# Reshaping an antibody interface on a DUF2555 protein

The surface this antibody covers has two characters: a helical face rich in aromatic and aliphatic side chains, and an acidic loop near the C-terminus. Both belong to a DUF2555 domain-containing protein from Cyanophyceae. The binder is an Fv, with heavy (HC) and light (LC) chains each numbered sequentially.

Target sequence: MTAFSLGQLNVSTLTETDIAELATRLEQDAYTNAFEGLKDWHLLRAIAFQRPELVEQYLYLLDLEAYDES

Starting Fv: VH: EVQLVESGGALVQPGRSLRLSCAASGFTFEDYFMHWVRQAPGKGLEWVSGIYGDGIYAGYADSVKGRFTISRDNAKNSLYLQVNSLRAEDTALYYCVKEDVHYRGGNRVSAQMLYWGQGTLVTVSS VL: DIVMTQFPLSLPVTPGEPASISCRSSQSLLLRGGNNFLDWYLQKPGQSPQLLIYLGSNRFSGVPDRFSGSGSGTDFTLKISRVEAEDVGVYYCMQNRGRPTFGQGTRLEIK

All structures and binding outcomes here are computed predictions, not measurements. Each variant is built from and compared with the reference, the best design so far.

## Variant 1

The substitutions are HC R108I + LC G34H + LC L55Y. HC Arg108, in CDR-H3, forms a salt bridge with target Asp29, the LC Gly34 backbone hydrogen-bonds to target Asp63, and LC Leu55 has no steady contact.

For this variant, predicted binding persists essentially unchanged, so the starting design remains the reference. HC Ile108 rests against target Leu38 and Leu64, and LC His34 keeps the backbone bond. Hydrophobic contact may offset the lost charge pair.

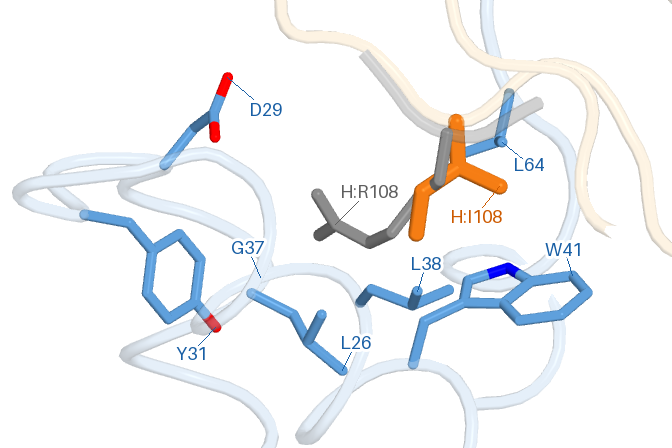
HC R108I near target Asp29, Leu38 and Leu64, with the old side chain gray, the new one orange and target residues blue. Only one of the repeated predictions is pictured each time, with dashes for its possible hydrogen bonds; only those that persist from model to model count as bonds in the text.

## Variant 2

This variant carries HC G53D + HC V101L + LC L31Q + LC N35L. HC Val101 touches target Leu38. In CDR-L1, LC Leu31 and Asn35 both meet target Asp63, the asparagine through hydrogen bonds.

Carrying these substitutions, the binder is predicted to be impaired relative to the reference. No reliable pose emerges, but leucine cannot reproduce asparagine's side-chain hydrogen bond, which may contribute.

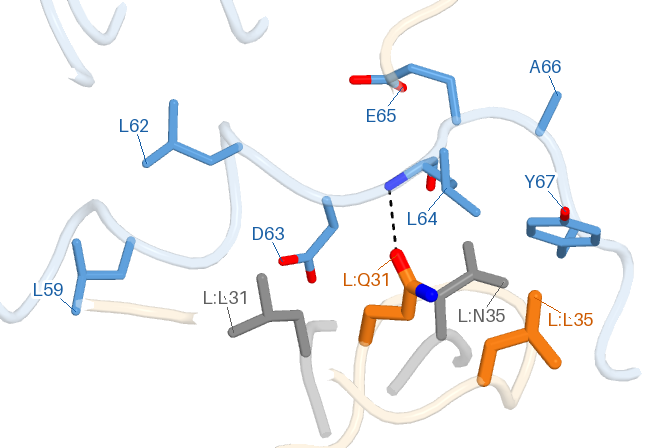
LC L31Q + LC N35L beside target Leu62, Asp63 and Leu64.

## Variant 3

HC Y57D + LC F37Y + LC N58D alters two aromatic contacts. HC Tyr57, in CDR-H2, lies against target Val11, Leu43 and Ala46 and hydrogen-bonds to the Leu9 backbone. LC Phe37 touches target Leu62 and Asp63.

The variant is dropped, as it is expected to bind worse. Its pose is uncertain, though a short, charged aspartate probably suits that hydrophobic patch poorly.

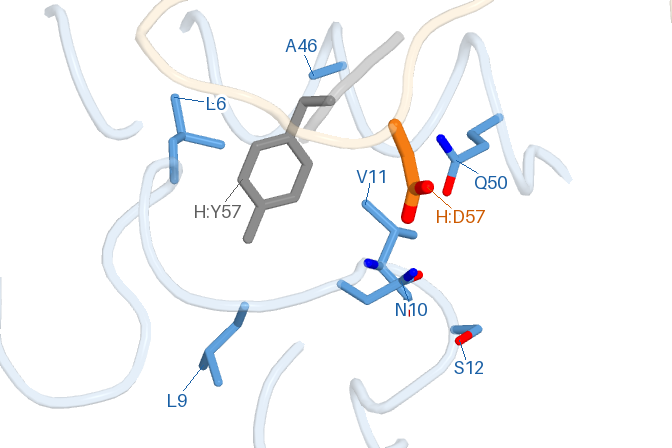
HC Y57D laid onto the reference pose, near target Leu9, Val11 and Ala46.

## Variant 4

The substitutions are HC G59R + LC L31I + LC R32V. HC Gly59 grazes target Phe49, and LC Leu31 touches target Asp63. LC Arg32 pairs with target Glu27 and leans on Tyr60.

Following these changes, the modelled complex is less stable, with no dependable pose. Valine cannot form the salt bridge, and arginine in place of glycine may crowd target Phe49.

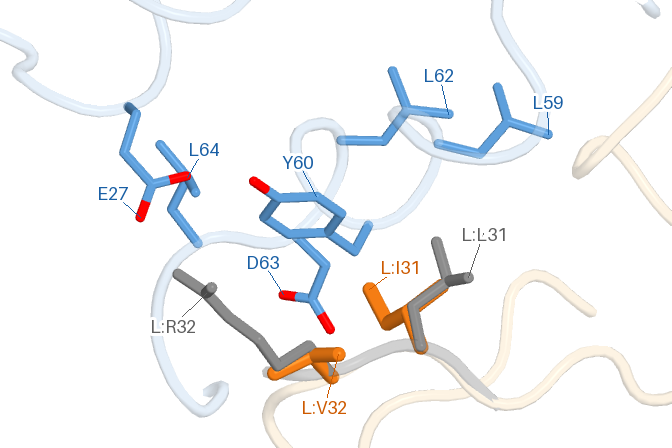
LC L31I + LC R32V laid onto the reference pose, near target Glu27, Tyr60 and Asp63.

## Variant 5

HC Y52R + LC G98L replaces a CDR-H2 tyrosine resting on target His42 and a CDR-L3 glycine that brushes target Phe49.

Relative to the reference, the pair makes the predicted interaction weaker. The new contacts are unresolved; either lost ring packing or added bulk could be responsible.

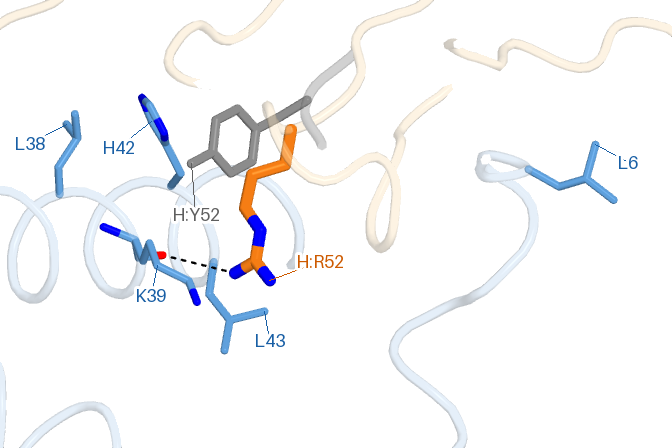
HC Y52R near target Leu38, Lys39 and His42.

## Variant 6

This variant carries HC I56V + HC R108Y + LC Y54D. HC Ile56 contacts target Gln8 and Leu9, HC Arg108 pairs with target Asp29, and framework LC Tyr54 has no steady partner.

These substitutions do not appreciably alter the computed association, and the reference stands. HC Val56 only skims target Leu9, as HC Tyr108 does target Asp63. The HC Arg108 salt bridge again appears dispensable in this background.

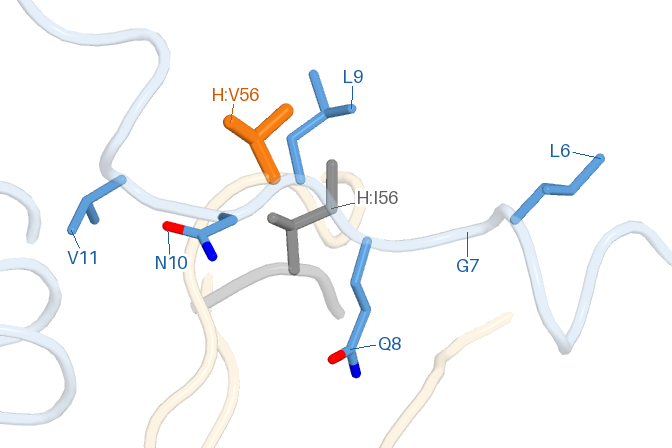
HC I56V beside target Gln8 and Leu9.

## Variant 7

The substitutions are LC F37L + LC R99K + LC P100F. LC Phe37 meets target Leu62 and Asp63, while LC Arg99 and Pro100, in CDR-L3, press against target Phe49.

For this variant, predicted binding deteriorates, and the pose is unclear. Exchanging compact, rigid proline for a large ring may distort the site that holds target Phe49.

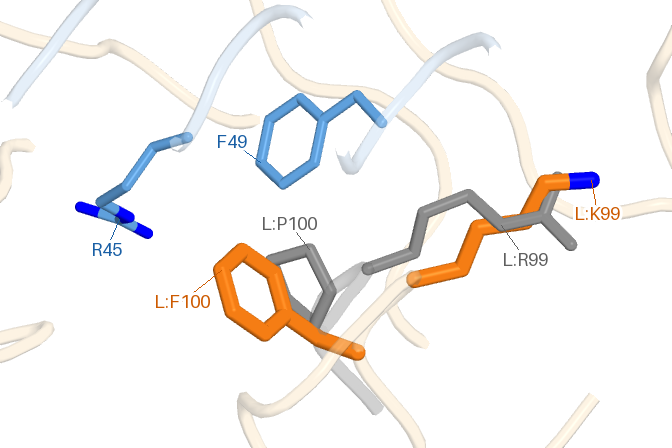
LC R99K + LC P100F near target Arg45 and Phe49.

## Variant 8

HC Y57F + HC V109S removes the hydroxyl from the tyrosine that bonds to the target Leu9 backbone, and replaces a CDR-H3 valine grazing target Trp41 and Leu62.

Carrying this pair, the binder is improved in predicted binding and becomes the reference. HC Phe57 nestles among target Leu9, Val11, Leu43 and Ala46. HC Ser109 meets target Trp41, and HC Asn107 reaches target Leu64. The hydrophobic patch seems to need the ring more than the hydrogen bond, although neither substitution is tested alone.

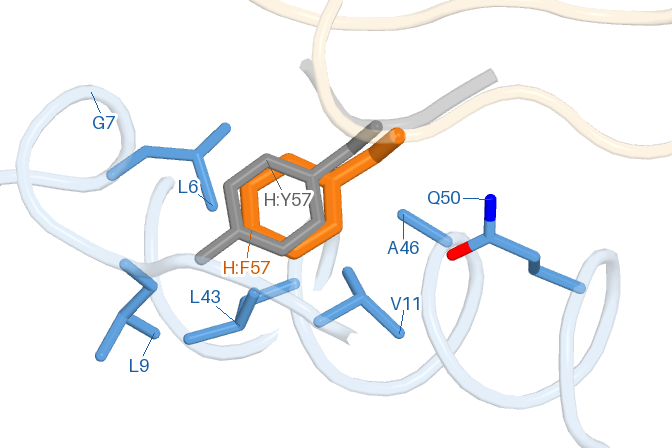
HC Y57F among target Leu9, Val11, Leu43 and Ala46.

## Variant 9

The substitutions are HC F33W + HC G55D + HC V101I. HC Phe33, in CDR-H1, covers target His42, Arg45, Ala46 and Phe49. HC Val101 touches target Leu38, and HC Gly55 has no steady contact.

The variant is expected to bind far better and is kept as the reference. HC Trp33 retains the helical contacts and hydrogen-bonds to target His42, plausibly through its indole NH. HC Asp55 and Ile101 make no lasting contact. The pose also shifts, with LC Arg32 bonding to the backbones of target Leu26 and Tyr60, so the gain cannot be assigned to tryptophan alone.

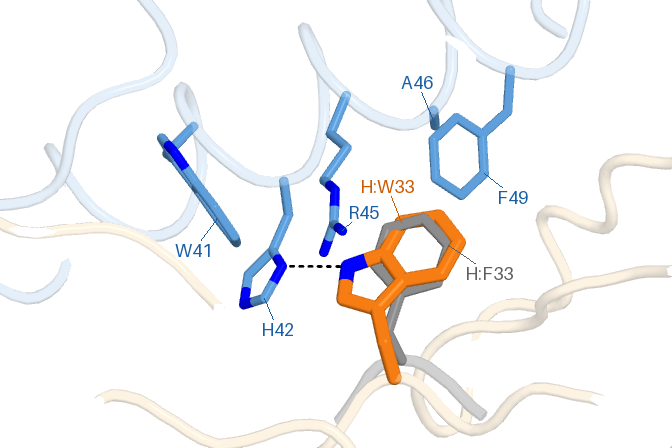
HC F33W against target His42, Arg45, Ala46 and Phe49.

## Variant 10

HC D55R + LC L31K introduces two positive charges. HC Asp55 has no steady partner, whereas LC Leu31 sits against target Tyr60, Leu62 and Asp63.

Following these substitutions, the complex is predicted to be far less stable, and no clear pose forms. Despite the nearby acid, the LC site may prefer leucine's shape and nonpolar surface; the HC charge reversal may also matter.

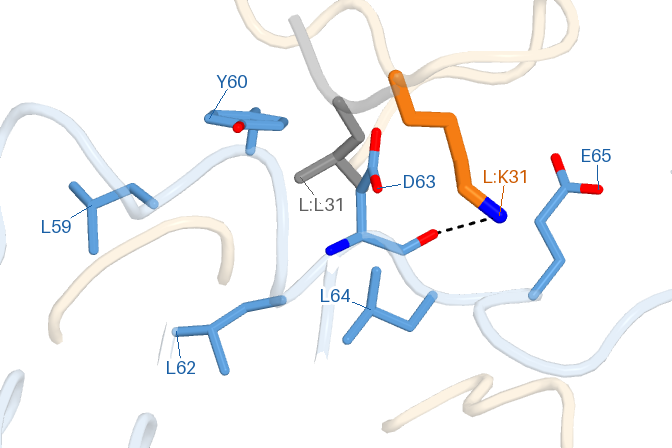
LC L31K near target Tyr60, Leu62 and Asp63.

## Variant 11

This variant carries HC E99W + HC I101V + HC S109I + LC Q27R. HC Glu99 forms a salt bridge with target Arg45. HC Ile101 lacks steady contact, while HC Ser109 and LC Gln27 graze target Leu64 and Glu56, respectively.

Relative to the reference, the set makes the computed interaction much weaker. The pose is unresolved, but replacing the arginine's charge partner with a bulky ring is a likely cause.

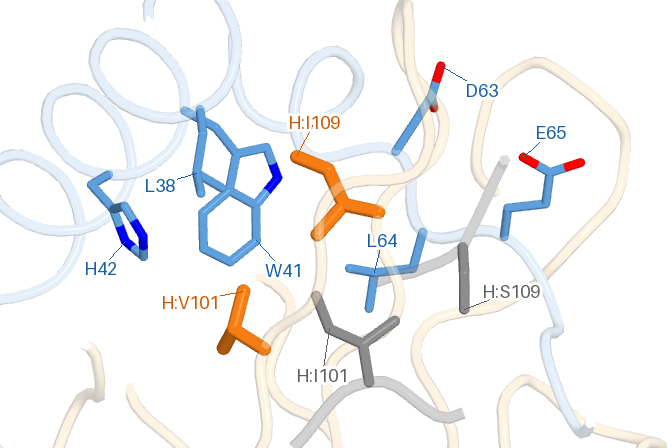
HC I101V + HC S109I near target Leu38, Trp41 and Leu64.

## Variant 12

The substitutions are HC Y52E + HC I101L + HC A111E + LC R99F. HC Tyr52 touches and hydrogen-bonds to target His42, HC Ala111 skims target Trp41 and Arg45, and LC Arg99 lies along target Phe49.

Together they greatly weaken the predicted association, leaving no trustworthy pose. As in variant 5, losing the ring beside target His42 may be costly, whichever charge replaces it.

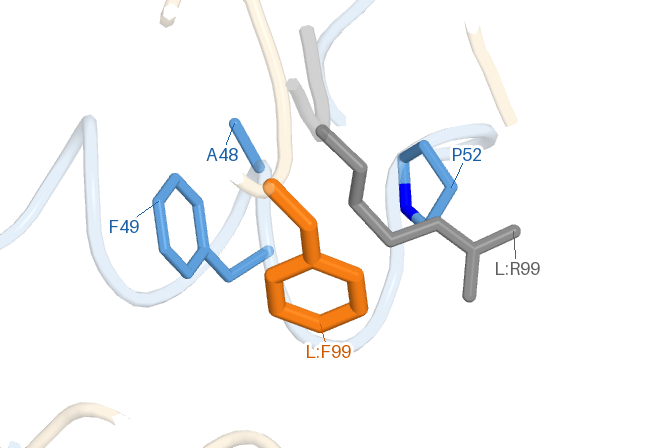
LC R99F near target Ala48, Phe49 and Pro52.

## Variant 13

HC W33F + HC S109V + LC R97K + LC R99P restores two starting residues and alters CDR-L3. HC Trp33 bonds to target His42, and HC Ser109 brushes target Leu64. LC Arg97 covers target Leu59 and Tyr60, and LC Arg99 meets target Phe49.

For this variant, modelled binding deteriorates. In a shifted pose, HC Val109 touches target Leu38 and Trp41, and LC Pro99 still meets target Phe49. However, HC Phe33 lacks the hydrogen bond and LC Lys97 loses target Tyr60, which may explain the decline.

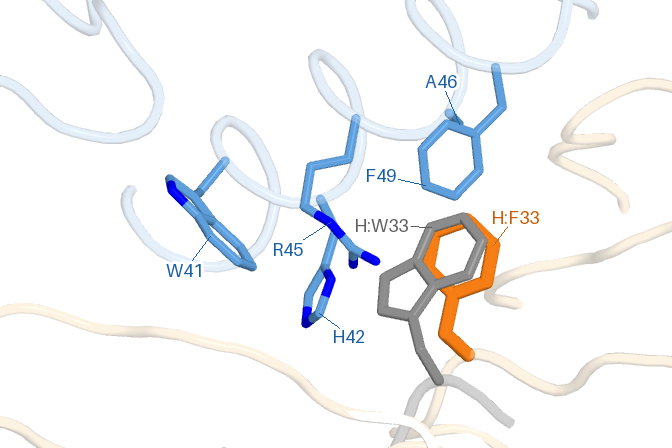
HC W33F beside target His42, Arg45 and Phe49.

## Variant 14

This variant carries HC H35W + HC D55V + HC I101L + LC N96W. HC His35 touches target Phe49, and LC Asn96 hydrogen-bonds to target Arg45; the other two have no steady partner.

Carrying these substitutions, the binder is predicted to be severely impaired. HC Trp35 merely grazes target Arg45, LC Trp96 meets target Leu64, and HC Leu101 contacts target Trp41 and Leu64. The new hydrophobic contacts apparently cannot replace those lost on the helix.

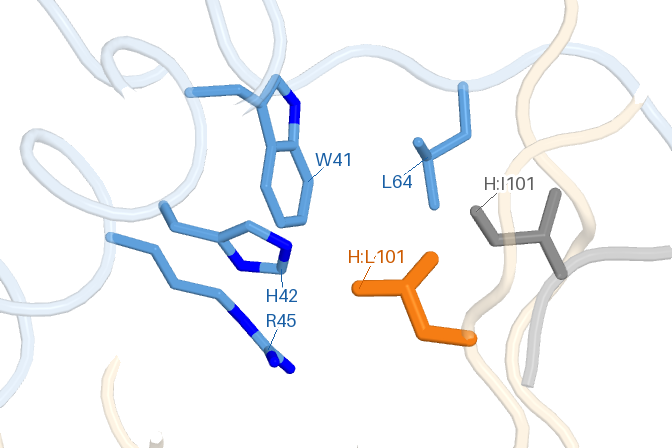
HC I101L near target Trp41, Arg45 and Leu64.

## Variant 15

The substitutions are HC W33F + HC R108K + LC R99H + LC P100F. HC Trp33 bonds to target His42, HC Arg108 pairs with target Asp29 and Asp63, and both LC residues flank target Phe49.

The variant is dropped, being expected to bind far worse. No reliable pose shows why, but HC W33F and LC P100F have each accompanied an earlier loss, suggesting that the surroundings of target Phe49 are sensitive.

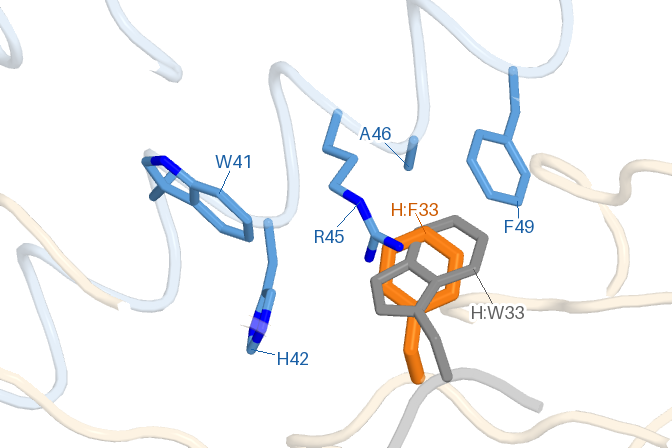
HC W33F near target Trp41, His42 and Phe49.

## Variant 16

This variant carries HC I56D + HC A58T + HC N107R + HC S109V. In the reference, HC Ile56 and Asn107 lack steady contacts, the HC Ala58 backbone bonds to target Gln50, and HC Ser109 grazes target Leu64.

Following these substitutions, the modelled complex is more stable, and the variant becomes the reference. HC Arg107 forms salt bridges with target Asp29 and Glu65, and HC Val109 rests on target Glu65 and Tyr67. The backbones of HC Asp56 and Thr58 both bond to target Gln50. Charge complementarity plausibly helps, though its share is not isolated.

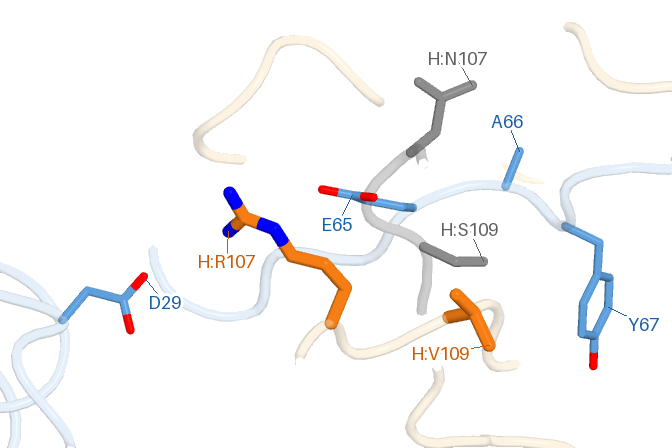
HC N107R + HC S109V near target Asp29, Glu65 and Tyr67, with the old binder laid onto the new pose.

## What the target wants from a binder

Variant 16 is the best design overall, predicted to bind far better than the start, with moderate confidence in its interface. Its net substitutions, all in HC, are F33W + G55D + I56D + Y57F + A58T + V101I + N107R.

Final Fv: VH: EVQLVESGGALVQPGRSLRLSCAASGFTFEDYWMHWVRQAPGKGLEWVSGIYGDDDFTGYADSVKGRFTISRDNAKNSLYLQVNSLRAEDTALYYCVKEDIHYRGGRRVSAQMLYWGQGTLVTVSS VL: DIVMTQFPLSLPVTPGEPASISCRSSQSLLLRGGNNFLDWYLQKPGQSPQLLIYLGSNRFSGVPDRFSGSGSGTDFTLKISRVEAEDVGVYYCMQNRGRPTFGQGTRLEIK

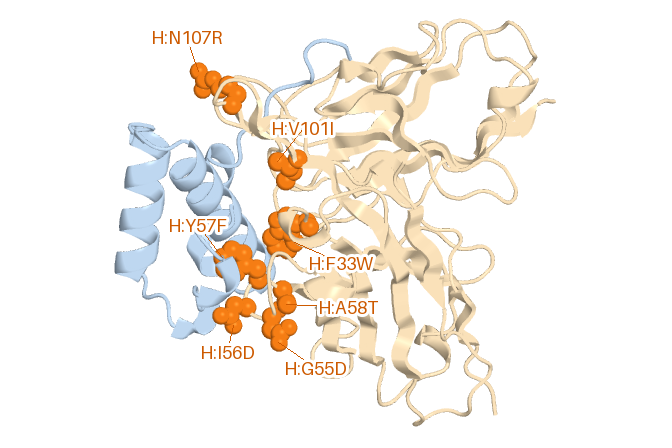
The final complex, with the target pale blue, the binder pale orange and side chains that differ from the start as orange spheres.

On the helical face, the predictions favor aromatic residues: HC Trp33 and Tyr52 hydrogen-bonding to target His42, and HC Phe57 on the hydrophobic patch around target Leu43. They favor keeping HC Glu99 and LC Asn96 as polar partners for target Arg45, and HC His35, HC Trp47, LC Arg99 and LC Pro100 around target Phe49.

Along the acidic loop, they favor arginine at HC 107 and LC 32, with leucine at LC 31. HC 109 seems more permissive, since serine and valine each appear in an improved variant.

They disfavor replacing contacting rings with charged residues, adding bulk at HC 35 or LC 100, and removing the partners of target Arg45. Because every variant combines substitutions, each of these preferences remains an inference.